The starting design is an antibody Fv modelled against the bacterial large ribosomal subunit protein bL17.

Target sequence: MRHRNSGRRFDMDSTQRKAMFRNLVTSLVLHGSIRTTEERAKELRKVADRLVTIGKSAPSIEGLEGEALAKAKALRVNAIRRARQVLMDGEAVNVLFREVAPRLQTRAGGYTRVIKAGLRPGDSARMAVIQLVEAVEG

Starting design: VH: QVQLVQSGAEVKKPGASVKVSCKASGYYSKKGPVHWVRQAPGQRPEWMGWIIVHNGETKYSQKFQDRVNLTRDTSASTVFMELINLRFEDTAIYYCIRGPYKSPWGQGTLVTVSS VL: EIVLTQSPLSLPVTLGQPASISCRSSQDLVDDDGDNWLNWFQQRPGQSPRRLIYKASNRSSGVPDRFSGSGSGTDFTLRISRVEAEDIGVYYCMQHVELSLTFGQGTRLEIK

Folding the sequences together gives this model.
């Protein structure tokens, strides 16, 4: 039986926790799905949903000219800057804006699914897979 | 369009092993977990295991855990299922399934175990 | 392990008549979002399984509207409103509420 006074669980400060979730969401964007604890997967949904919303806020520049093109480029630069506050991997930023966000444009929300994946050997932690969804399921 | 293409049919003797490949195309079909399922003649499909492609983590059904090995080659977008110590009862069609969304099935690979 | 039990296992039907197939789960198939992760597959003779219904009641693209799914929790039904000759085959339910998949025994649909 474990008590809450275990140092390892209470030594993770808010900075370490934010760094962990930044790494997790970066991996989710790069790979489309990841396996983690069920608790972390549920929390990661919030981070992922916000990040996809940022990616979707970047307008397409396709077919734009002149002032409209310049305005759209400025909005994209701002969205990319906001995404970089969460994603510190340039490839992950590219994947978000070139692949993930465009594919989810028609979906209003709920950009992830969490699926139970059994117990981890050793400590019997409840594990899950969190996956970016597709805009059309069926 | 997501598509999974499996290697061709195989005929094996009891005691041999078989390795079936599953190559994926499409963005999400390359990155999701991959399941392997088999279907013996007249039987329901039977789950054998899954693999997380990007890091190689696996989970096997208890029935197959001693005889099945799932691997991947991320550069070729390919997953492999190896089944060792083949028995007559292993005669089945083996399917890969890219999950969890859309869950497309490969076309199936017939493995026949006979003397 | 989640066990899926189908009934009937054999279903002879007259062309043009309705058919219903039941799938009962040993555990609740509802995820944290309230979705029922029960799929129905059709397997025609000599073919791979084809998904008919996902999330209990949603018809897959290209599936005729004579197919419908219903139910929640542990009890699910696939209904064919008017059976056609092309509907001959075996029907399976499958759960994906957990990553480890399980299938029902199958229901063989035959024309009388």
């Amino acid at each position: 039986m474990r008590h809450r006074n275990s140092g390892r669980r209470f030594d993770m400060d808010s900075t370490q926790r934010k760094a962990m979730f930044r790494n997790l969401v970066t991996s989710l964007v790069l790979h489309g799905s990841i396996r983690t604890t069920e608790e972390r997967a549920k929390e990661l949904r919030k981070v992922a949903d916000r990040l996809v919303t940022i990616g979707k806020s970047a307008p397409s520049i396709e077919g734009l000219e002149g002032e409209a093109l310049a305005k759209a480029k400025a909005l994209r630069v701002n969205a990319i800057r906001r995404a970089r506050q969460v994603l510190m991997d340039g490839e992950a930023v590219n994947v978000l804006f070139r692949e993930v966000a465009p594919r989810l444009q028609t979906r209003a929300g709920g950009y992830t699914r969490v699926i139970k994946a059994g117990l981890r050997p050793g400590d019997s932690a409840r594990m899950a897979v969190i996956q970016l969804v597709e805009a059309v399921e069926g | 369009q997501v598509q999974l293409v499996q290697s061709g049919a195989e005929v094996k003797k009891p005691g041999a092993s078989v390795k079936v490949s599953c190559k994926a195309s499409g963005y999400y079909s390359k990155k999701g977990p991959v399941h392997w399922v088999r279907q013996a003649p007249g039987q329901r499909p039977e789950w054998m295991g899954w693999i997380i492609v990007h890091n190689g983590e696996t989970k096997y059904s208890q029935k197959f855990q001693d005889r099945v090995n799932l691997t991947r080659d991320t550069s070729a977008s390919t997953v492999f299922m190896e089944l060792i110590n083949l028995r007559f009862e292993d005669t089945a069609i083996y399917y890969c399934i890219r999950g969890p969304y859309k869950s497309p099935w490969g076309q199936g690979t017939l493995v026949t175990v006979s003397s | 392990e989640i066990v899926l039990t189908q009934s009937p296992l054999s279903l002879p039907v007259t062309l043009g008549q309705p058919a219903s197939i039941s799938c009962r789960s040993s555990q609740d198939l509802v995820d944290d979002d309230g979705d029922n992760w029960l799929n129905w597959f059709q397997q025609r003779p000599g073919q791979s399984p084809r998904r008919l219904i996902y999330k209990a009641s949603n018809r897959s693209s290209g599936v005729p509207d004579r197919f419908s799914g219903s139910g929640s929790g542990t009890d699910f039904t696939l209904r064919i409103s008017r059976v056609e000759a092309e509907d001959i085959g075996v029907y399976y339910c499958m759960q994906h509420v957990e990553l480890s998949l399980t299938f029902g025994q199958g229901t063989r649909l035959e024309i009388k």

Structures and binding changes alike come from predictions of each variant's interface, not from measurement. Numbering is sequential along each chain, and binder residues are labelled heavy or light.

Heavy Tyr27 and Tyr28 rest against target Glu99, Arg103 and Glu134. Heavy His54 meets target His31, and heavy Glu57 forms a salt bridge with target Arg35. Light Asp32 and Asp33 pair with target Lys42 and Arg45, while light Leu99 covers a hydrophobic patch of target Ile115, Ala117 and Val129.

## Trial 1: Heavy 28 and light 99

Heavy Tyr28Asn with light Leu99Tyr gives much lower predicted affinity than the start. The variant cannot be placed reliably, so its contacts are unknown. Losing the ring against target Arg103 and Glu134 may hurt, as may extra bulk on the hydrophobic patch.

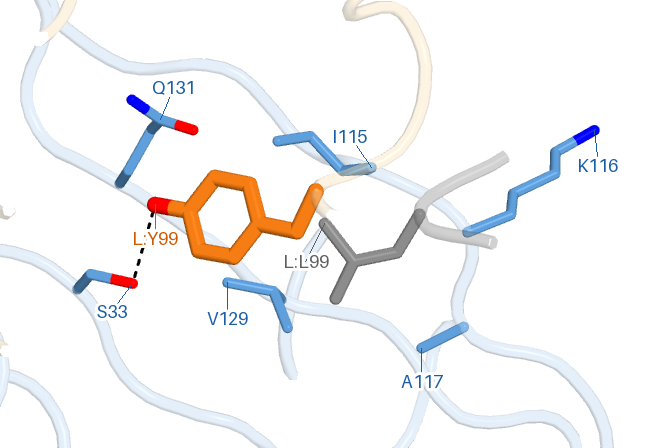
Light Leu99Tyr, with the old side chain gray, the new one orange, and target residues including Ile115, Ala117 and Val129 blue. Here and below, any dashes link polar atoms that lie close in one sampled model; a bond that most other predictions lack is treated as absent in the text.

## Trial 2: Heavy 27 and 57

With heavy Tyr27Arg and Glu57Lys, the design is expected to be a much weaker binder, and no dependable pose emerges. Charge repulsion is a plausible cause: arginine replaces a ring lying against target Arg103, and lysine replaces the acidic partner of target Arg35.

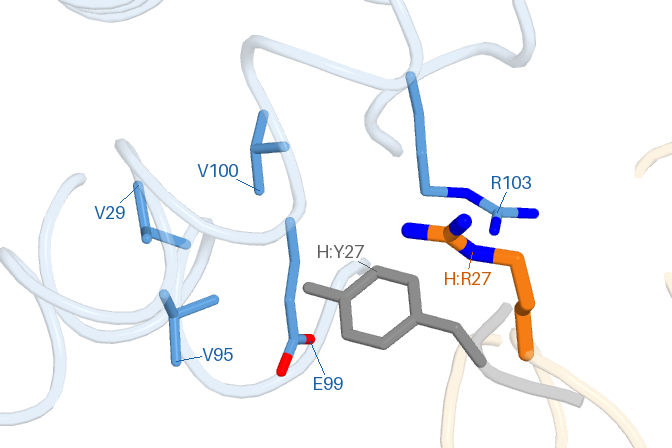
Heavy Tyr27Arg, laid onto the earlier design's pose, near target Glu99 and Arg103.

## Trial 3: Heavy 99 and 100

Heavy Gly99Leu and Pro100Ile raise predicted affinity, and this variant becomes the running best. Contacts do not explain the gain. Heavy position 99 makes no lasting contact before or after, and the isoleucine only grazes target Gln131, as the proline did. Replacing flexible glycine and constrained proline may change the shape CDR-H3 prefers.

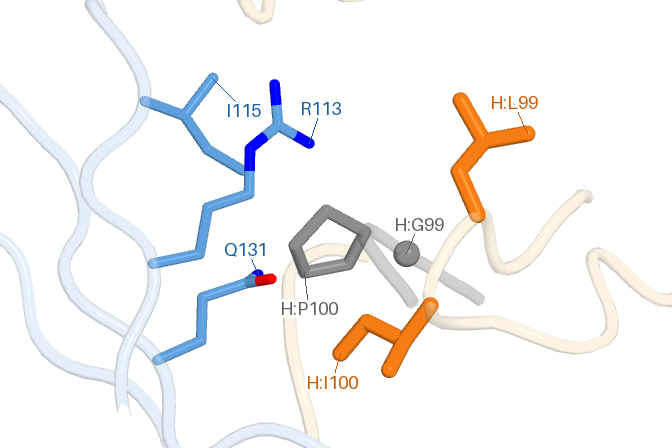
Heavy Pro100Ile and Gly99Leu with target Arg113, Ile115 and Gln131.

## Trial 4: CDR-H2, H3 and L3

Heavy Ile52Tyr, Lys59Asp and Tyr101Trp come with light Leu99Tyr, and predicted affinity is lower than for the running best. Heavy position 52 trades target Arg35 for Ser33 and Ile34, the tryptophan reaches target Arg103 in place of Glu134, and heavy position 59 stays peripheral. Light Tyr99 keeps the leucine's contacts, so the patch can accommodate a ring. No single culprit stands out.

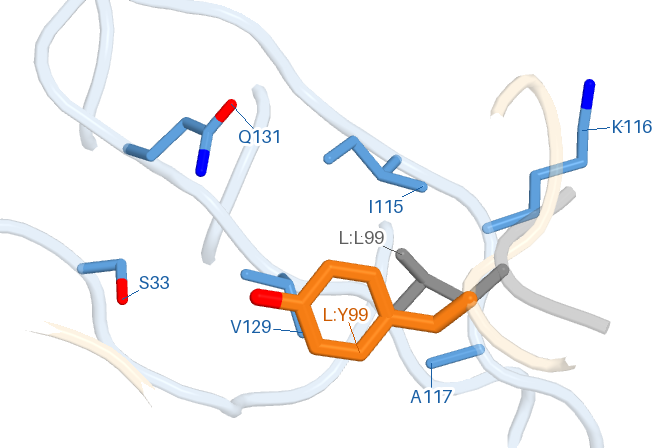
Light Leu99Tyr beside target Ile115, Lys116, Ala117 and Val129.

## Trial 5: CDR-H1 and the light chain

Combining heavy Tyr27His and Lys31Met with light Asp32Lys and Tyr54Arg lowers predicted affinity sharply. Without a trustworthy pose, only the old contacts offer clues. Light Asp32 pairs with target Lys42 in the running best, so lysine there could turn attraction into repulsion. The tyrosines against target Glu99 and Glu137 also disappear.

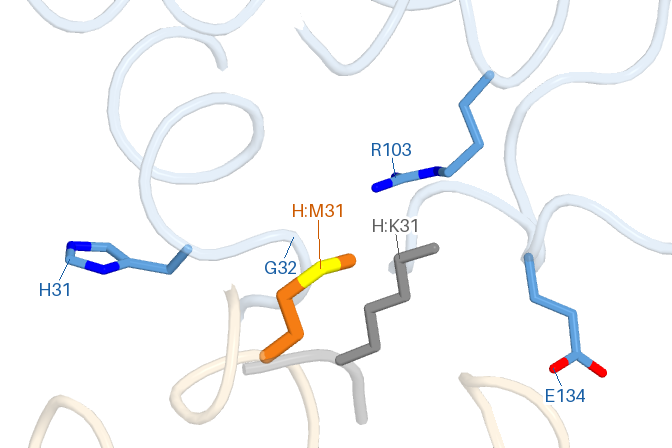
Heavy Lys31Met with target His31, Gly32, Arg103 and Glu134.

## Trial 6: CDR-H2 and heavy 101

Heavy Ile52Leu, His54Tyr, Glu57Tyr and Tyr101Phe are expected to make a stronger binder, and all are carried forward. Heavy Tyr54 keeps the contact with target His31, adds Ile34 and hydrogen bonds to the Arg35 backbone. Heavy Tyr57 gives up the salt bridge but still lies against target Arg35, as does heavy Leu52; aromatic rings suit arginine's flat, charged end.

Heavy Phe101 only skims the target, and the light chain loses backbone hydrogen bonds to target Lys116 and Gly138. A better fit around target Arg35 may outweigh this, though no substitution is isolated.

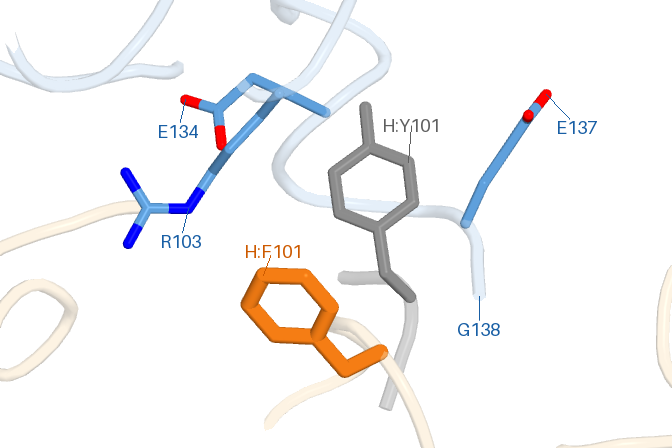
Heavy Tyr101Phe near target Arg103, Glu134 and Glu137, with the old binder laid onto the new pose.

## Trial 7: Heavy 30 and 33

Predicted affinity is higher with heavy Lys30His and Pro33Asp, which join the running best. Neither new side chain does much directly: the histidine has no persistent partner, and the aspartate just brushes target Gln131.

The gain may come from the surroundings resettling. Heavy Lys31 exchanges a hydrogen bond to the target Leu30 backbone for a salt bridge with Glu99. Heavy Gln1 now hydrogen bonds to target Arg103, and heavy Trp50 meets target Val129, although heavy Tyr28 loses its hydrogen bond to target Glu134.

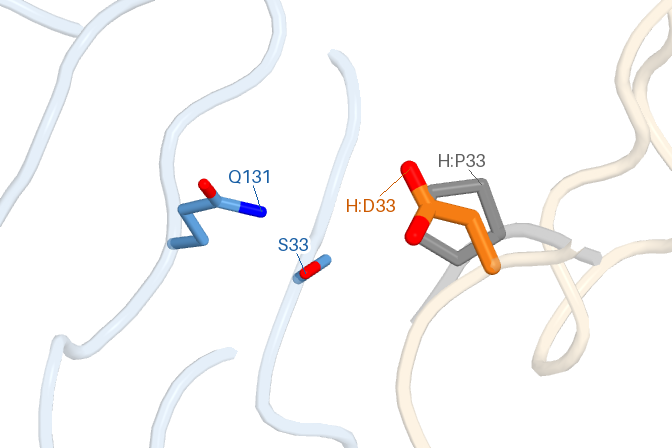
Heavy Pro33Asp with target Ser33 and Gln131.

## Trial 8: Heavy 52 and 100

After heavy Leu52Asp and Ile100Trp, predicted affinity is much lower. The leucine lies along target Ser33, Ile34 and Arg35, whereas aspartate hardly engages them. The tryptophan leaves target Ala135 for Gly32, Gln131 and a hydrogen bond to the Leu132 backbone. These new contacts apparently cannot offset the lost nonpolar packing, or the bulky ring carries its own cost.

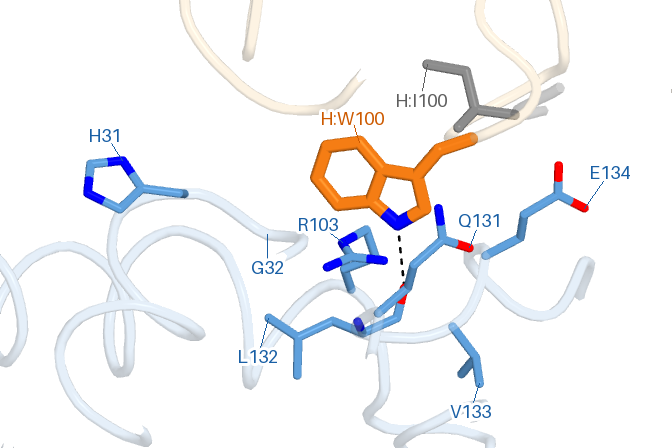
Heavy Ile100Trp among target residues including Gly32, Gln131 and Leu132.

## Trial 9: CDR-H2, L1 and L3

Heavy Leu52Ile and Tyr54Phe, together with light Asp31Val and Leu99Ile, are expected to give a weaker binder. Phenylalanine still covers target His31 and Ile34 but lacks the hydroxyl that bonds to the Arg35 backbone, and heavy Ile52 sits more loosely than leucine. Light Ile99 keeps the hydrophobic patch and light position 31 loses only a marginal contact, so the heavy substitutions look the likelier cause.

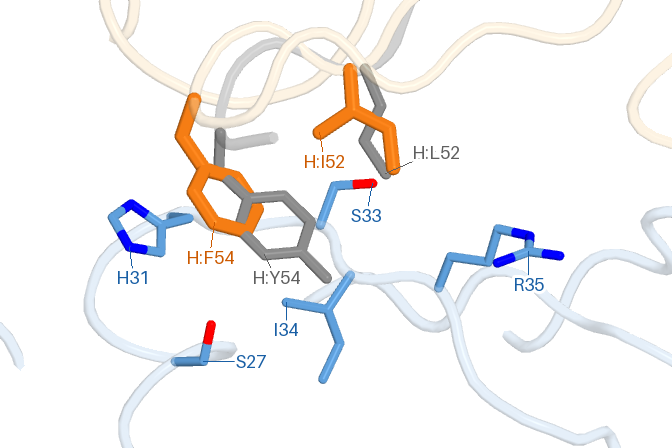
Heavy Tyr54Phe and Leu52Ile with target His31, Ser33, Ile34 and Arg35.

## Trial 10: Heavy 57 and light 98

Pairing heavy Tyr57Ile with light Glu98Leu leaves predicted affinity far lower and the binding position uncertain. Isoleucine offers neither the ring nor the hydrogen bond that heavy Tyr57 gives target Arg35. That seems the more direct loss, since light Glu98 only fringes target Ile115 and Lys116.

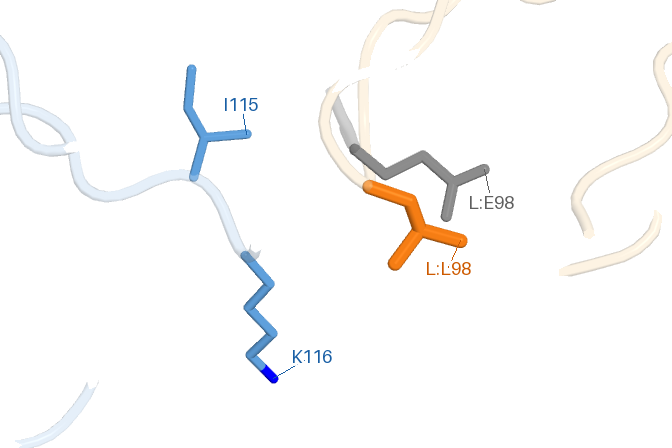
Light Glu98Leu, laid onto the earlier design's pose, beside target Ile115 and Lys116.

## Trial 11: Heavy 52, 57, 99 and 101

Heavy Leu52Ile, Tyr57Glu, Leu99Gly and Phe101Tyr restore starting residues, and predicted affinity is lower. The isoleucine retains only target Ile34. The glutamate touches target Arg35 without the tyrosine's hydrogen bond or its own original salt bridge, and CDR-H3 lets go of target Ala135. This supports the earlier substitutions as a group.

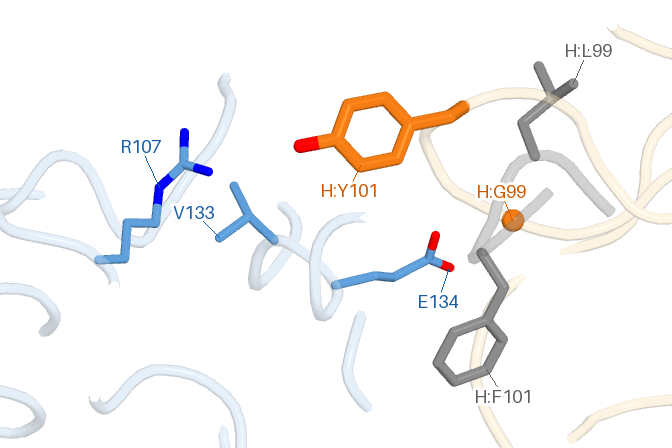
Heavy Phe101Tyr and Leu99Gly with target Arg107, Val133 and Glu134, the old binder laid onto the new pose.

## Trial 12: Heavy 28 and 54

The variant with heavy Tyr28Arg and Tyr54Gly is expected to be a weaker binder. Arginine turns the contact with target Glu134 into a salt bridge, but glycine gives up nearly everything the tyrosine does at target His31, Ile34 and Arg35. The new charge pair seems too little to compensate.

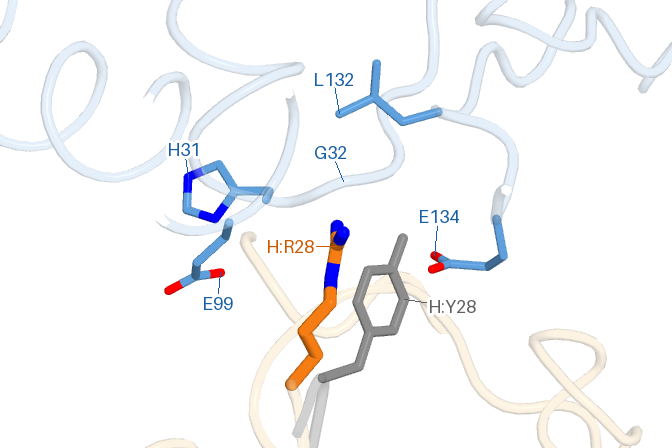
Heavy Tyr28Arg near target His31, Glu99 and Glu134.

## Trial 13: Heavy 27 and 54

Heavy Tyr27Val plus Tyr54Phe lowers predicted affinity. Valine loses the contacts with target Glu99, Arg103 and Glu134, though heavy Tyr28 partly fills in. Phenylalanine again keeps the packing but loses the bond to the target Arg35 backbone. This suggests the hydroxyl matters, although its removal is never tested alone.

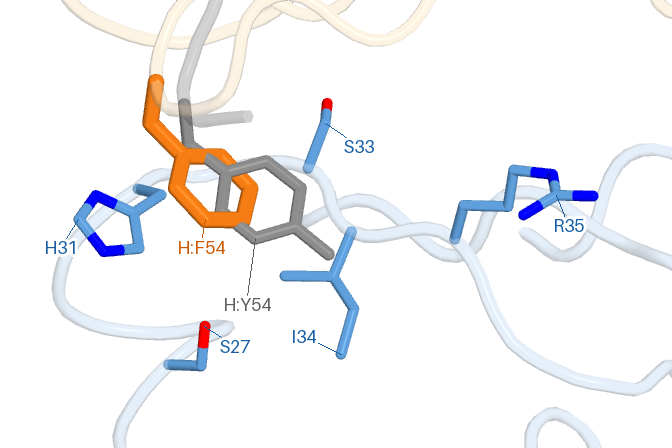
Heavy Tyr54Phe beside target His31, Ile34 and Arg35.

## Trial 14: Heavy 54 and the light chain

With heavy Tyr54Leu and light Asp32Gly, Asp33Phe and Tyr54Val, a much weaker binder is expected. The Fv moves on the target, and the light aspartates' salt bridges to target Lys42 and Arg45 are gone, even though light Phe33 lies against those residues. Heavy Leu54 holds only target His31, and light Val54 loses target Glu137 and Gly138. Nonpolar contact appears a poor replacement for these polar anchors.

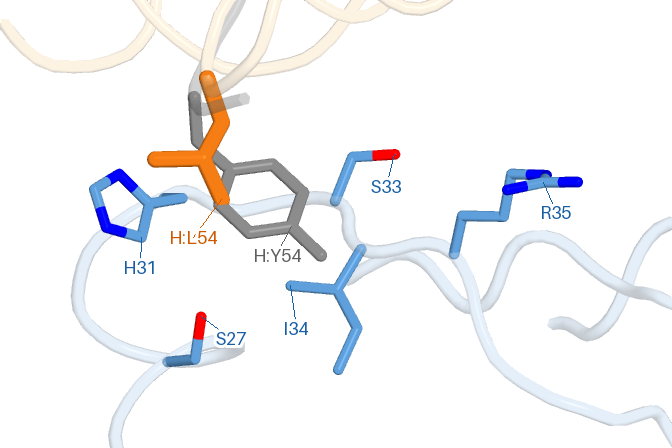
Heavy Tyr54Leu with target His31, Ser33, Ile34 and Arg35.

## Trial 15: The heavy loops and light 97

For heavy Lys31Leu, Tyr57Lys and Leu99Gly with light Val97Leu, predicted affinity is much lower, and the Fv sits differently. Heavy Lys31 bridges target Glu99 and Glu134 in the running best, which leucine cannot do. Heavy Lys57 disengages from target Arg35, consistent with the repulsion suspected in trial 2. The other new residues make only glancing contacts.

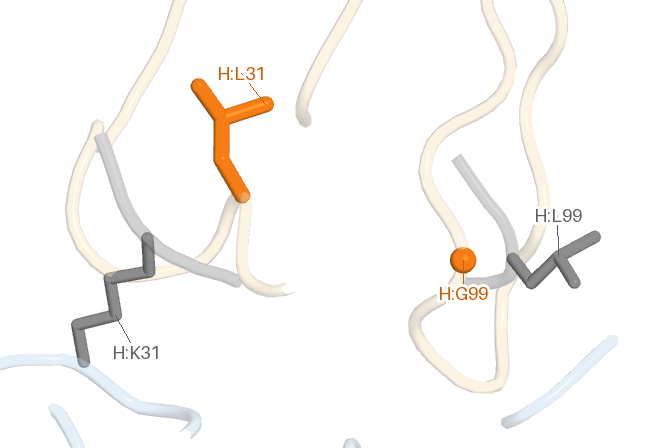
Heavy Lys31Leu and Leu99Gly, with the old binder laid onto the new pose and no target residue near enough to draw.

## Trial 16: Heavy 31 and 52

Heavy Lys31Leu and Leu52Thr yield what is expected to be a far weaker binder. The Fv is displaced, and neither new residue holds onto the target. Losing the lysine's salt bridges together with the leucine's packing along target Ser33 to Arg35 probably explains this, but their shares cannot be separated.

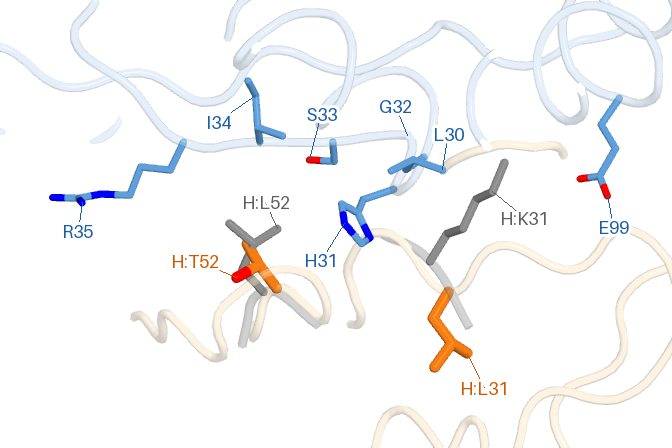
Heavy Lys31Leu and Leu52Thr with target residues including His31, Ile34, Arg35 and Glu99.

## The final design and what the predictions favor

The overall best is the trial 7 design, with a confidently modelled interface and much higher predicted affinity than the start. It carries heavy Lys30His, Pro33Asp, Ile52Leu, His54Tyr, Glu57Tyr, Gly99Leu, Pro100Ile and Tyr101Phe, and its light chain is unchanged.

Final design: VH: QVQLVQSGAEVKKPGASVKVSCKASGYYSHKGDVHWVRQAPGQRPEWMGWILVYNGYTKYSQKFQDRVNLTRDTSASTVFMELINLRFEDTAIYYCIRLIFKSPWGQGTLVTVSS VL: EIVLTQSPLSLPVTLGQPASISCRSSQDLVDDDGDNWLNWFQQRPGQSPRRLIYKASNRSSGVPDRFSGSGSGTDFTLRISRVEAEDIGVYYCMQHVELSLTFGQGTRLEIK

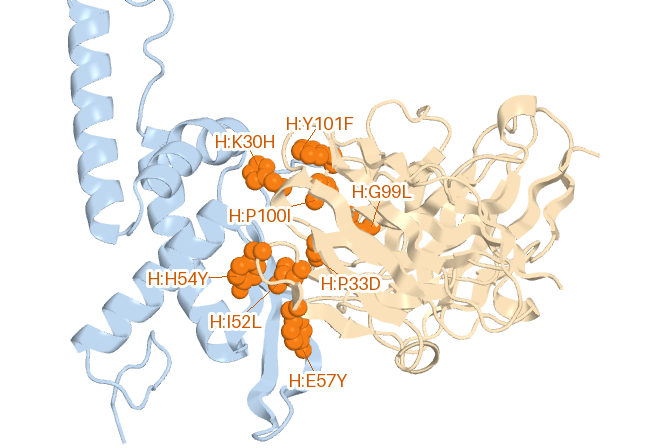
The whole final complex, with the target pale blue, the binder pale orange and side chains that differ from the start as orange spheres.

Every trial combines substitutions, so preferences at single positions are inferences. Along target His31 to Arg35, the predictions favor leucine at heavy 52 and tyrosines at heavy 54 and 57, which both pack and hydrogen bond. Around target Glu99, Arg103 and Glu134, they favor tyrosines at heavy 27 and 28 and a positive charge at heavy 31.

On the light chain, they favor aspartates at 32 and 33 facing target Lys42 and Arg45, and a hydrophobic side chain at 99 over target Ile115 and Ala117. Hydrophobic residues at heavy 99 to 101, along with heavy His30 and Asp33, accompany gains despite little direct contact, perhaps by shaping the loops.

The predictions argue against lysine facing target Arg35, small polar residues at heavy 52, removing the ring or hydroxyl at heavy 54, and exchanging the salt bridges of heavy Lys31 or light Asp32 and Asp33 for nonpolar side chains.